The binder covers a largely helical surface of the bacterial Clp protease adapter ClpS, where acidic side chains and lysines lie among hydrophobic residues and adjoining loops. All structures and changes in binding come from computational prediction, with nothing measured in the laboratory.

Target sequence: MAVETIQRPATSTVRKPAPRYRVLLHNDDFNSMEHVVESLLKVVPSLTTPQAVDIMMQAHTSGVAVVIICALEHAEFYCEGLQSKGLTSSIEPEE

Starting antibody Fv: VH: QVQLQQSGPRLVRPSQTLSLTCAISGDSVSNRDAKWSWIRQSPSRGLEWLGRTSYHRRWDNDYAVSVKSRITVNPDTSRNQFTLQLNSVTPEDTALYYCARSYHSPEVGSSGFDYWGQGTLVTVSS VL: QSALTQPASVSGSPGQSITISCTGTSSVEINAIFLSWYQQHPDKAPKVLLYEVSKRASGVSSRFSGSKSGNTASLTISGLQAEDQADYHCSSLGNGASWVFGGGTKLTVL

A model of the two together, with the target as the first chain:
Amino acid sequence: MAVETIQRPATSTVRKPAPRYRVLLHNDDFNSMEHVVESLLKVVPSLTTPQAVDIMMQAHTSGVAVVIICALEHAEFYCEGLQSKGLTSSIEPEE
Amino acid sequence: QVQLQQSGPRLVRPSQTLSLTCAISGDSVSNRDAKWSWIRQSPSRGLEWLGRTSYHRRWDNDYAVSVKSRITVNPDTSRNQFTLQLNSVTPEDTALYYCARSYHSPEVGSSGFDYWGQGTLVTVSS
Amino acid sequence: QSALTQPASVSGSPGQSITISCTGTSSVEINAIFLSWYQQHPDKAPKVLLYEVSKRASGVSSRFSGSKSGNTASLTISGLQAEDQADYHCSSLGNGASWVFGGGTKLTVL
Repeated sequence: MAVETIQRPATSTVRKPAPRYRVLLHNDDFNSMEHVVESLLKVVPSLTTPQAVDIMMQAHTSGVAVVIICALEHAEFYCEGLQSKGLTSSIEPEE
Repeated sequence: QVQLQQSGPRLVRPSQTLSLTCAISGDSVSNRDAKWSWIRQSPSRGLEWLGRTSYHRRWDNDYAVSVKSRITVNPDTSRNQFTLQLNSVTPEDTALYYCARSYHSPEVGSSGFDYWGQGTLVTVSS
Repeated sequence: QSALTQPASVSGSPGQSITISCTGTSSVEINAIFLSWYQQHPDKAPKVLLYEVSKRASGVSSRFSGSKSGNTASLTISGLQAEDQADYHCSSLGNGASWVFGGGTKLTVL
């Protein structure tokens, strides 16, 4: 189950919703399933083991999976973290 | 084929550092398809994974939350071995310590812990 | 205590089949790709029997088989032999990328 941020207007003024980005995991043939799942759990601590396994399986079967959707700064942090574990990761705007 | 040979002291005083070495033959500590773990066993807690080191373009370490503040696992490529250091030990750290390999590749998948050292009984007491 | 629950002991007679269970908790779900089973004789290191639920390690007899249904895994030993008397452990990957083991099951062969 993915966790998403619920956006709400500020109390006295309307603010634009922060742009959201998808953190993507791409399939690769260099990493074992165990390494991918362990890396996901380490870099994105909000993921549960079943969520990380589902993400890994989706990348394996479909070529790409969404890891998490978040603000740009967090998306960059997670993407760099996954890359530091030897995984192939990118970000893209949700829209 | 793959063999893991452990060495290190069997008696450690409380508050000191427990240090063990696991020498590898038949494989390389830098094998990118392998991860090198320490696991301990006690009557009260059974088998307990402590942590590991692995090489995946760079060295990476993972530690169990229960010992993360006290543990270090270091590879030594020149001697083809890896070590355990567990700081500030207490009698609760008395256990039979094992080193173990896990092997993972796209072809094999996850092998579990397929090779184990012979075990070292470490007693922590005054 | 253990995040994976196993019966403390099971017993059987030579030639019979026995099954040892391993059940995850609500906080640790067993996943097929990380589930493995180990046999441990007295004063010996554990030896991997099965990995990925049902795949046998090299040299392991076909008398050892595994299955998983929901959050419960099972190791079945058919044609029970005296040498099967040992402790049996399951393991899986827990939260925070920590490996966890079951509490172990002592198998007695009559």

Numbering is sequential along each chain. Binder residues are marked heavy or light, and all others belong to the target. Each step adds two mutations to the running best, initially the starting design.

The sequence containing heavy D60E and light E29V is predicted to bind about as tightly as the start, which is retained. The longer acid keeps the salt bridge to target K85, and valine rests against target P50 as glutamate does, suggesting that this contact needs no charge.

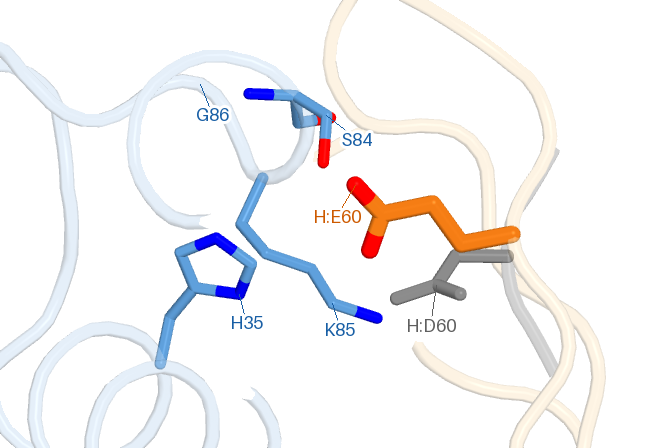
Heavy D60E is shown near target H35, S84, K85 and G86, with the old side chain gray, the new one orange and target residues blue. The close-ups each come from a single predicted structure, whose polar contacts are dashed; the text counts only contacts that most of the models share.

The heavy R58K and heavy S110N variant, modelled with the target, seems no different as a binder and is set aside. Lysine lies more closely against target S84, and asparagine against target E34, but the added contact brings no evident benefit.

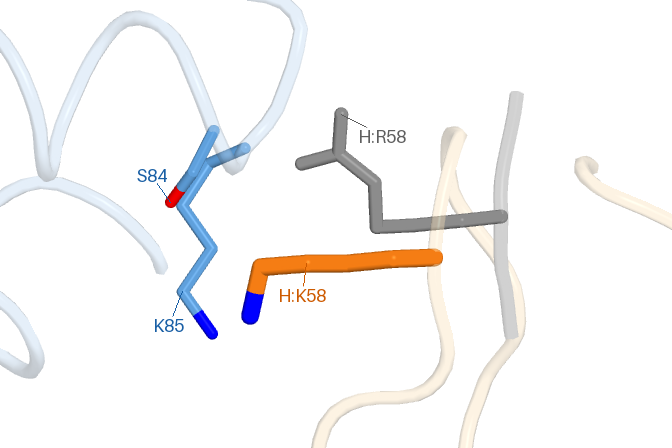
Heavy R58K is shown beside target S84 and K85.

Grafting heavy D60K and heavy P106H onto the running best greatly loosens its predicted grip. No reliable pose emerges, so any explanation is tentative. Heavy P106 only grazes target D29, whereas heavy D60 pairs with target K85, and reversing that charge plausibly turns attraction into repulsion.

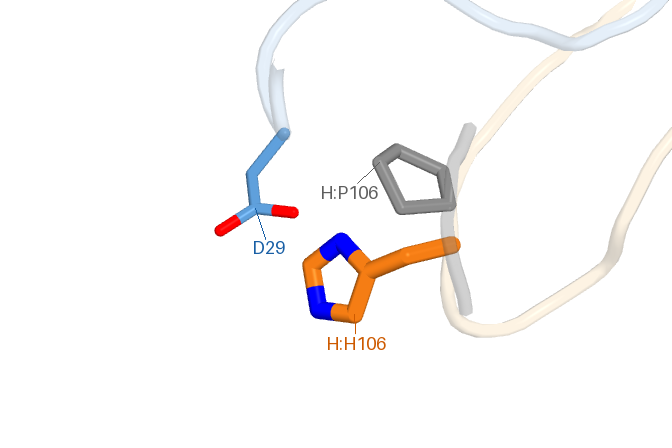
Heavy P106H, laid onto the earlier design's pose, appears near target D29.

With heavy S54Y and light N31E, the binder is predicted to grip better, and it becomes the running best. Tyrosine just reaches target H35 and K85, where serine makes no lasting contact. Glutamate extends the light chain's contact from target V53 to T49 and P50. Greater reach may help at either site, although light I33, G94 and W99 each give up a contact.

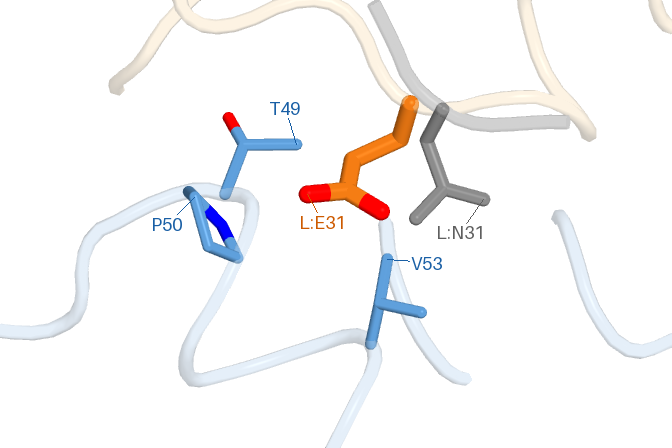
Light N31E is shown with target T49, P50 and V53.

The heavy N61T and heavy G109K variant shows essentially unchanged computed binding and is not kept. Threonine, like asparagine, only brushes target K42. The lysine settles against target M33 and forms no salt bridge with neighbouring E34.

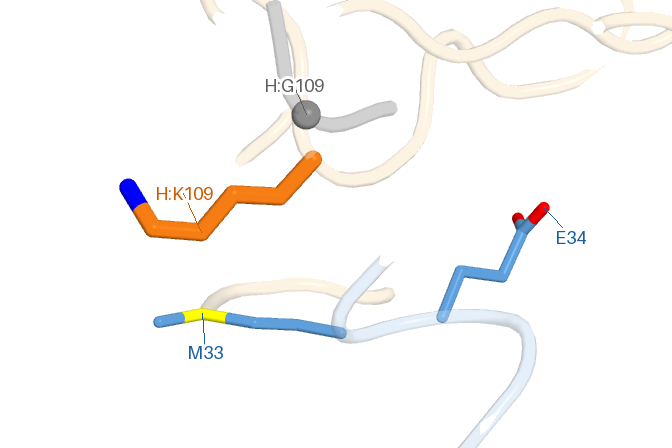
Heavy G109K appears beside target M33 and E34.

Heavy K35H with light F34E gives a binder expected to be far looser than the running best, and its placement is uncertain. Heavy K35 ordinarily bonds to target H35 and E38, while light F34 lies against target E34, V37 and T49. Removing a positive charge and replacing an aromatic ring with an acid could each be costly beside these glutamates.

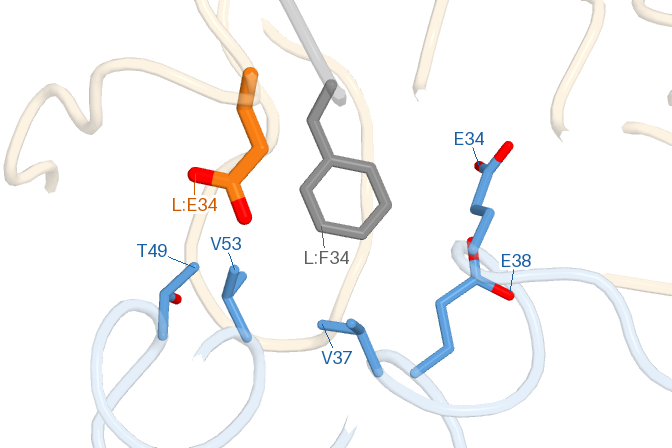
Light F34E is drawn among target E34, V37, E38, T49 and V53.

The sequence containing heavy R57H and heavy S105L binds with about the same predicted tightness, leaving the running best in place. Histidine gives up arginine's contact with target F30 and its hydrogen bond to the G86 backbone, but rests on S84 and G86. Leucine, like serine, scarcely meets target S32. The arginine therefore appears dispensable.

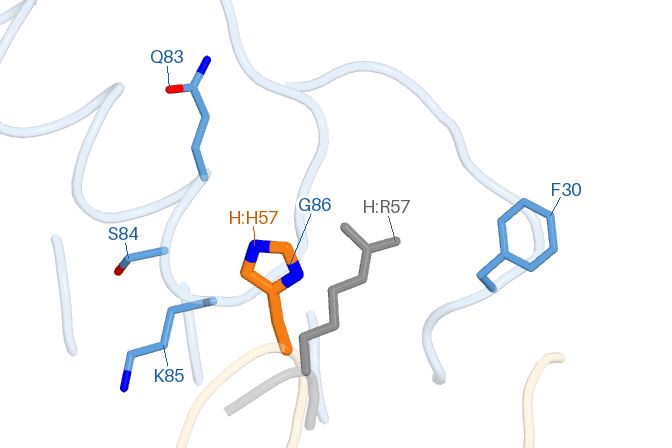
Heavy R57H is shown with target F30, Q83, S84, K85 and G86.

Modelled in complex, the heavy K35H and light G96V variant seems neither stronger nor weaker and is not adopted. Histidine loses the lysine's bonds, while valine gains contact with target L41 and K42. The binder shifts, and heavy R52 forms a salt bridge to target E34. This points to light F34E as the likelier cause of the earlier large loss, although the new contacts may mask a cost of heavy K35H.

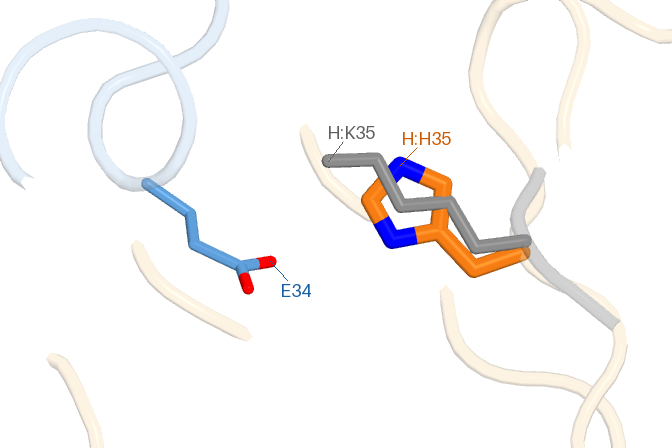
Heavy K35H appears near target E34, with the old binder laid onto the new pose.

Adding heavy V108E and light I33N to the running best sharply loosens its modelled grip. Heavy position 108 has no stable contact before or after. Light I33 skirts a mostly hydrophobic patch that includes target M33, V37, V53 and M56, whereas the asparagine meets target F77 in a different binding orientation. A polar amide may suit the original patch poorly, though an effect of the added acid cannot be excluded.

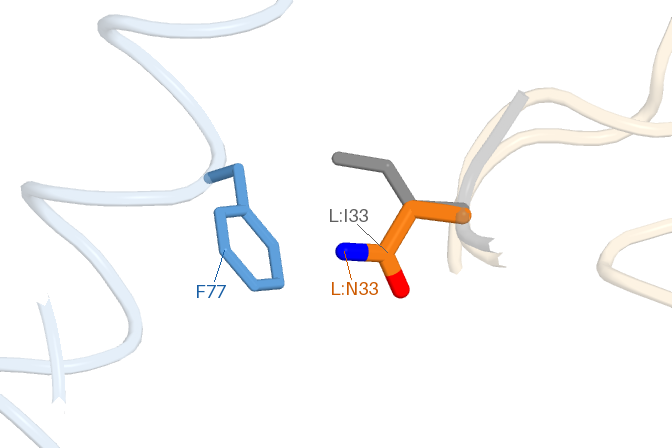
Light I33N appears near target F77, with the old binder laid onto the new pose.

With heavy R32Y and heavy P106L, the predicted grip is about the same, and neither mutation is kept. Tyrosine loses the hydrogen bond to the target F30 backbone, and leucine fits less closely than proline against the F30 to S32 loop. A new backbone hydrogen bond from light L93 to target T49 may compensate.

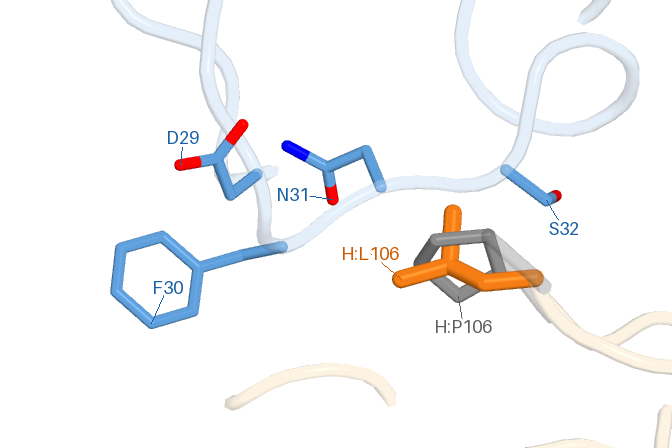
Heavy P106L is shown along target D29, F30, N31 and S32.

The heavy R32S and light I33Q variant shows reduced computed binding. Serine no longer reaches the target F30 backbone, and glutamine retains only a glancing contact with target V53. Because the preceding step tolerates loss of the arginine, suspicion falls more on the polar replacement of light I33.

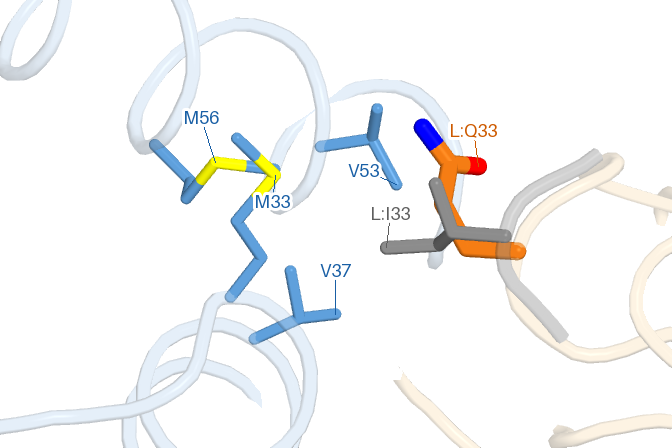
Light I33Q is drawn with target M33, V37, V53 and M56.

Heavy N61Y with light L93P is expected to bind more loosely than the running best. Tyrosine stays at the margin of target K42, but proline loses the leucine's packing against target E38 and L41. That loss, perhaps with proline's constraint on the loop, is the more plausible cause.

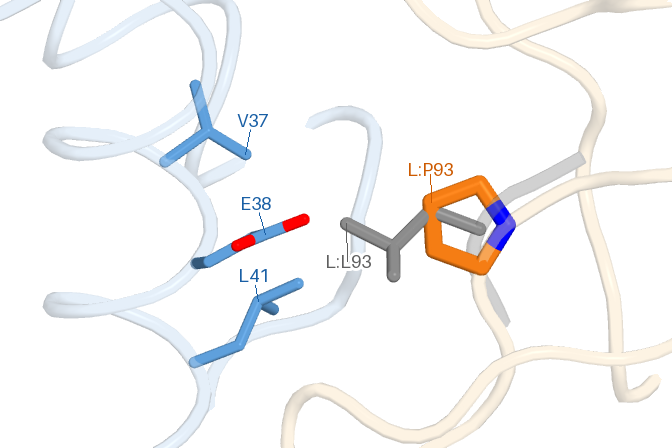
Light L93P appears with target V37, E38 and L41.

The sequence containing light F34L and light L93H is predicted to bind more loosely. The smaller leucine keeps contact with target E34 but loses V37 and T49. Histidine gains a hydrogen bond to target E38 while leaving L41. New polar bonds, here and on the heavy chain, apparently do not make up for the lost hydrophobic packing.

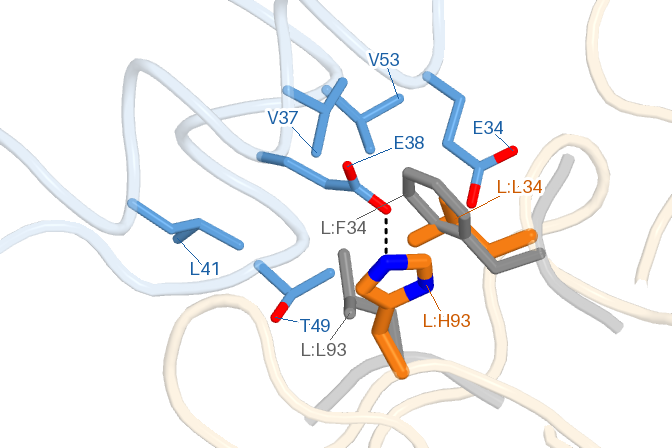
Light F34L and light L93H are shown with target E34, V37, E38, L41, T49 and V53.

The modelled heavy R57T and light G94R variant seems a stronger binder and becomes the running best. Threonine stays against target G86 without the arginine's hydrogen bond or its contact with F30. Light R94, like the glycine, only skims target L41 and T49. Neighbouring light N95 gains contact with target T48, but the contacts do not clearly explain the improvement.

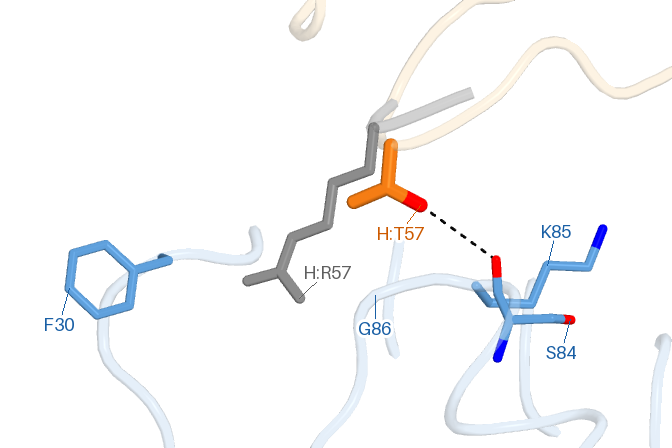
Heavy R57T is drawn beside target F30, S84, K85 and G86.

Grafting heavy R52H and heavy H104I onto this design greatly weakens its predicted grip. The shorter histidine loses the salt bridge to target E38, while isoleucine still lies against target E34 and adds S32. The broken charge pair is the likelier cause, although heavy S110 also loses its backbone hydrogen bond to target E34.

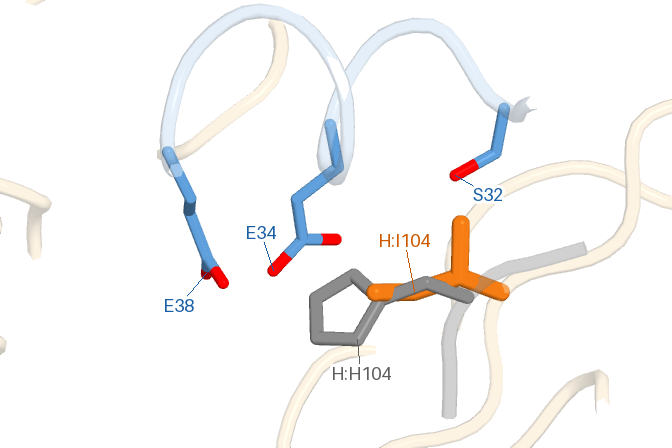
Heavy H104I is shown near target S32, E34 and E38.

With heavy Y54E and heavy D60N, the binder is predicted to grip worse. The salt bridge to target K85 moves from heavy position 60 to 54, replacing the tyrosine's hydrogen bond, and heavy H56 and T57 lose contacts with target N31 and G86, respectively. The tyrosine and aspartate together seem to suit this lysine better than a relocated acid does.

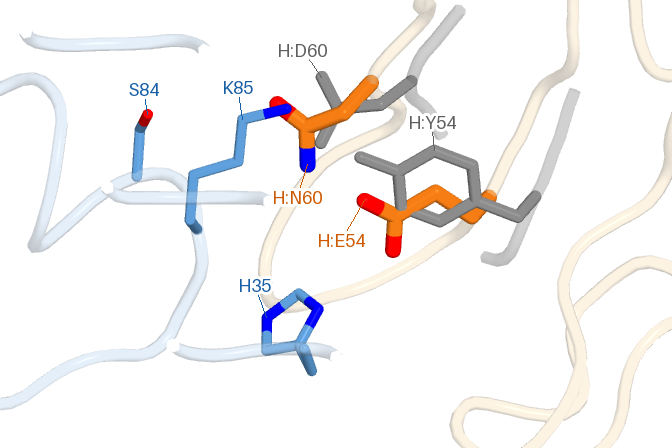
Heavy D60N and heavy Y54E appear with target H35, S84 and K85.

The heavy H104S and light N95D variant shows improved computed binding and is carried forward. Serine adds a hydrogen bond to target S32 while staying against E34. Aspartate preserves the asparagine's contacts with target T48 and T49 and adds a bond from its own backbone to T49. Light I33 also closes onto target M33, and light W99 bonds to target E38. Better hydrogen bonding may underlie the gain, but neither mutation is tested alone.

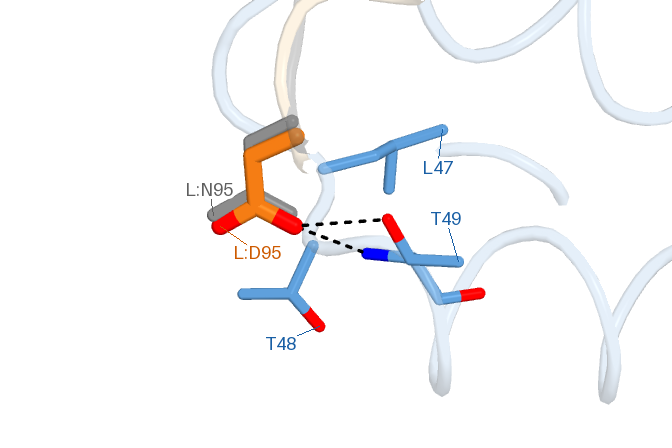
Light N95D is shown beside target L47, T48 and T49.

This design is the best overall and is predicted to bind far better than the start. It carries heavy S54Y, R57T and H104S with light N31E, G94R and N95D.

Its sequence: VH: QVQLQQSGPRLVRPSQTLSLTCAISGDSVSNRDAKWSWIRQSPSRGLEWLGRTYYHTRWDNDYAVSVKSRITVNPDTSRNQFTLQLNSVTPEDTALYYCARSYSSPEVGSSGFDYWGQGTLVTVSS VL: QSALTQPASVSGSPGQSITISCTGTSSVEIEAIFLSWYQQHPDKAPKVLLYEVSKRASGVSSRFSGSKSGNTASLTISGLQAEDQADYHCSSLRDGASWVFGGGTKLTVL

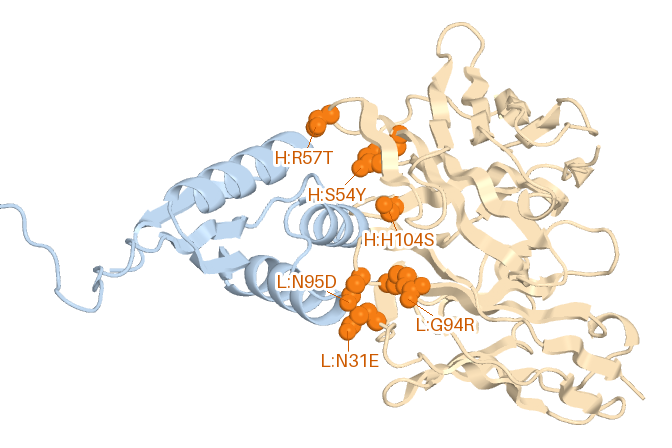
The whole final complex is shown with the target pale blue, the binder pale orange and side chains that differ from the start as orange spheres.

The predictions favor a heavy chain that complements the target's charges. Heavy K35 and R52 pair with target E38, the arginine seeming harder to replace, while heavy D60 and D62 pair with target K85 and K42. Either acid appears acceptable at heavy position 60. Hydrogen bonds surround these pairs, from heavy Y54 to target K85, heavy H56 to target N31 and H35, and the small hydroxyl-bearing heavy T57 and S104 to target S84 and S32.

On the light chain, they favor hydrophobic I33, F34 and L93 over target M33, V37 and L41, flanked by light E31 against target V53 and light D95 bonded to target T49. They disfavor variants that put polar or smaller residues into that hydrophobic group, or that remove the charge pairs at heavy R52 and D60. Extra contact at the periphery often changes little. Because the mutations come in pairs, each preference for a single position remains an inference.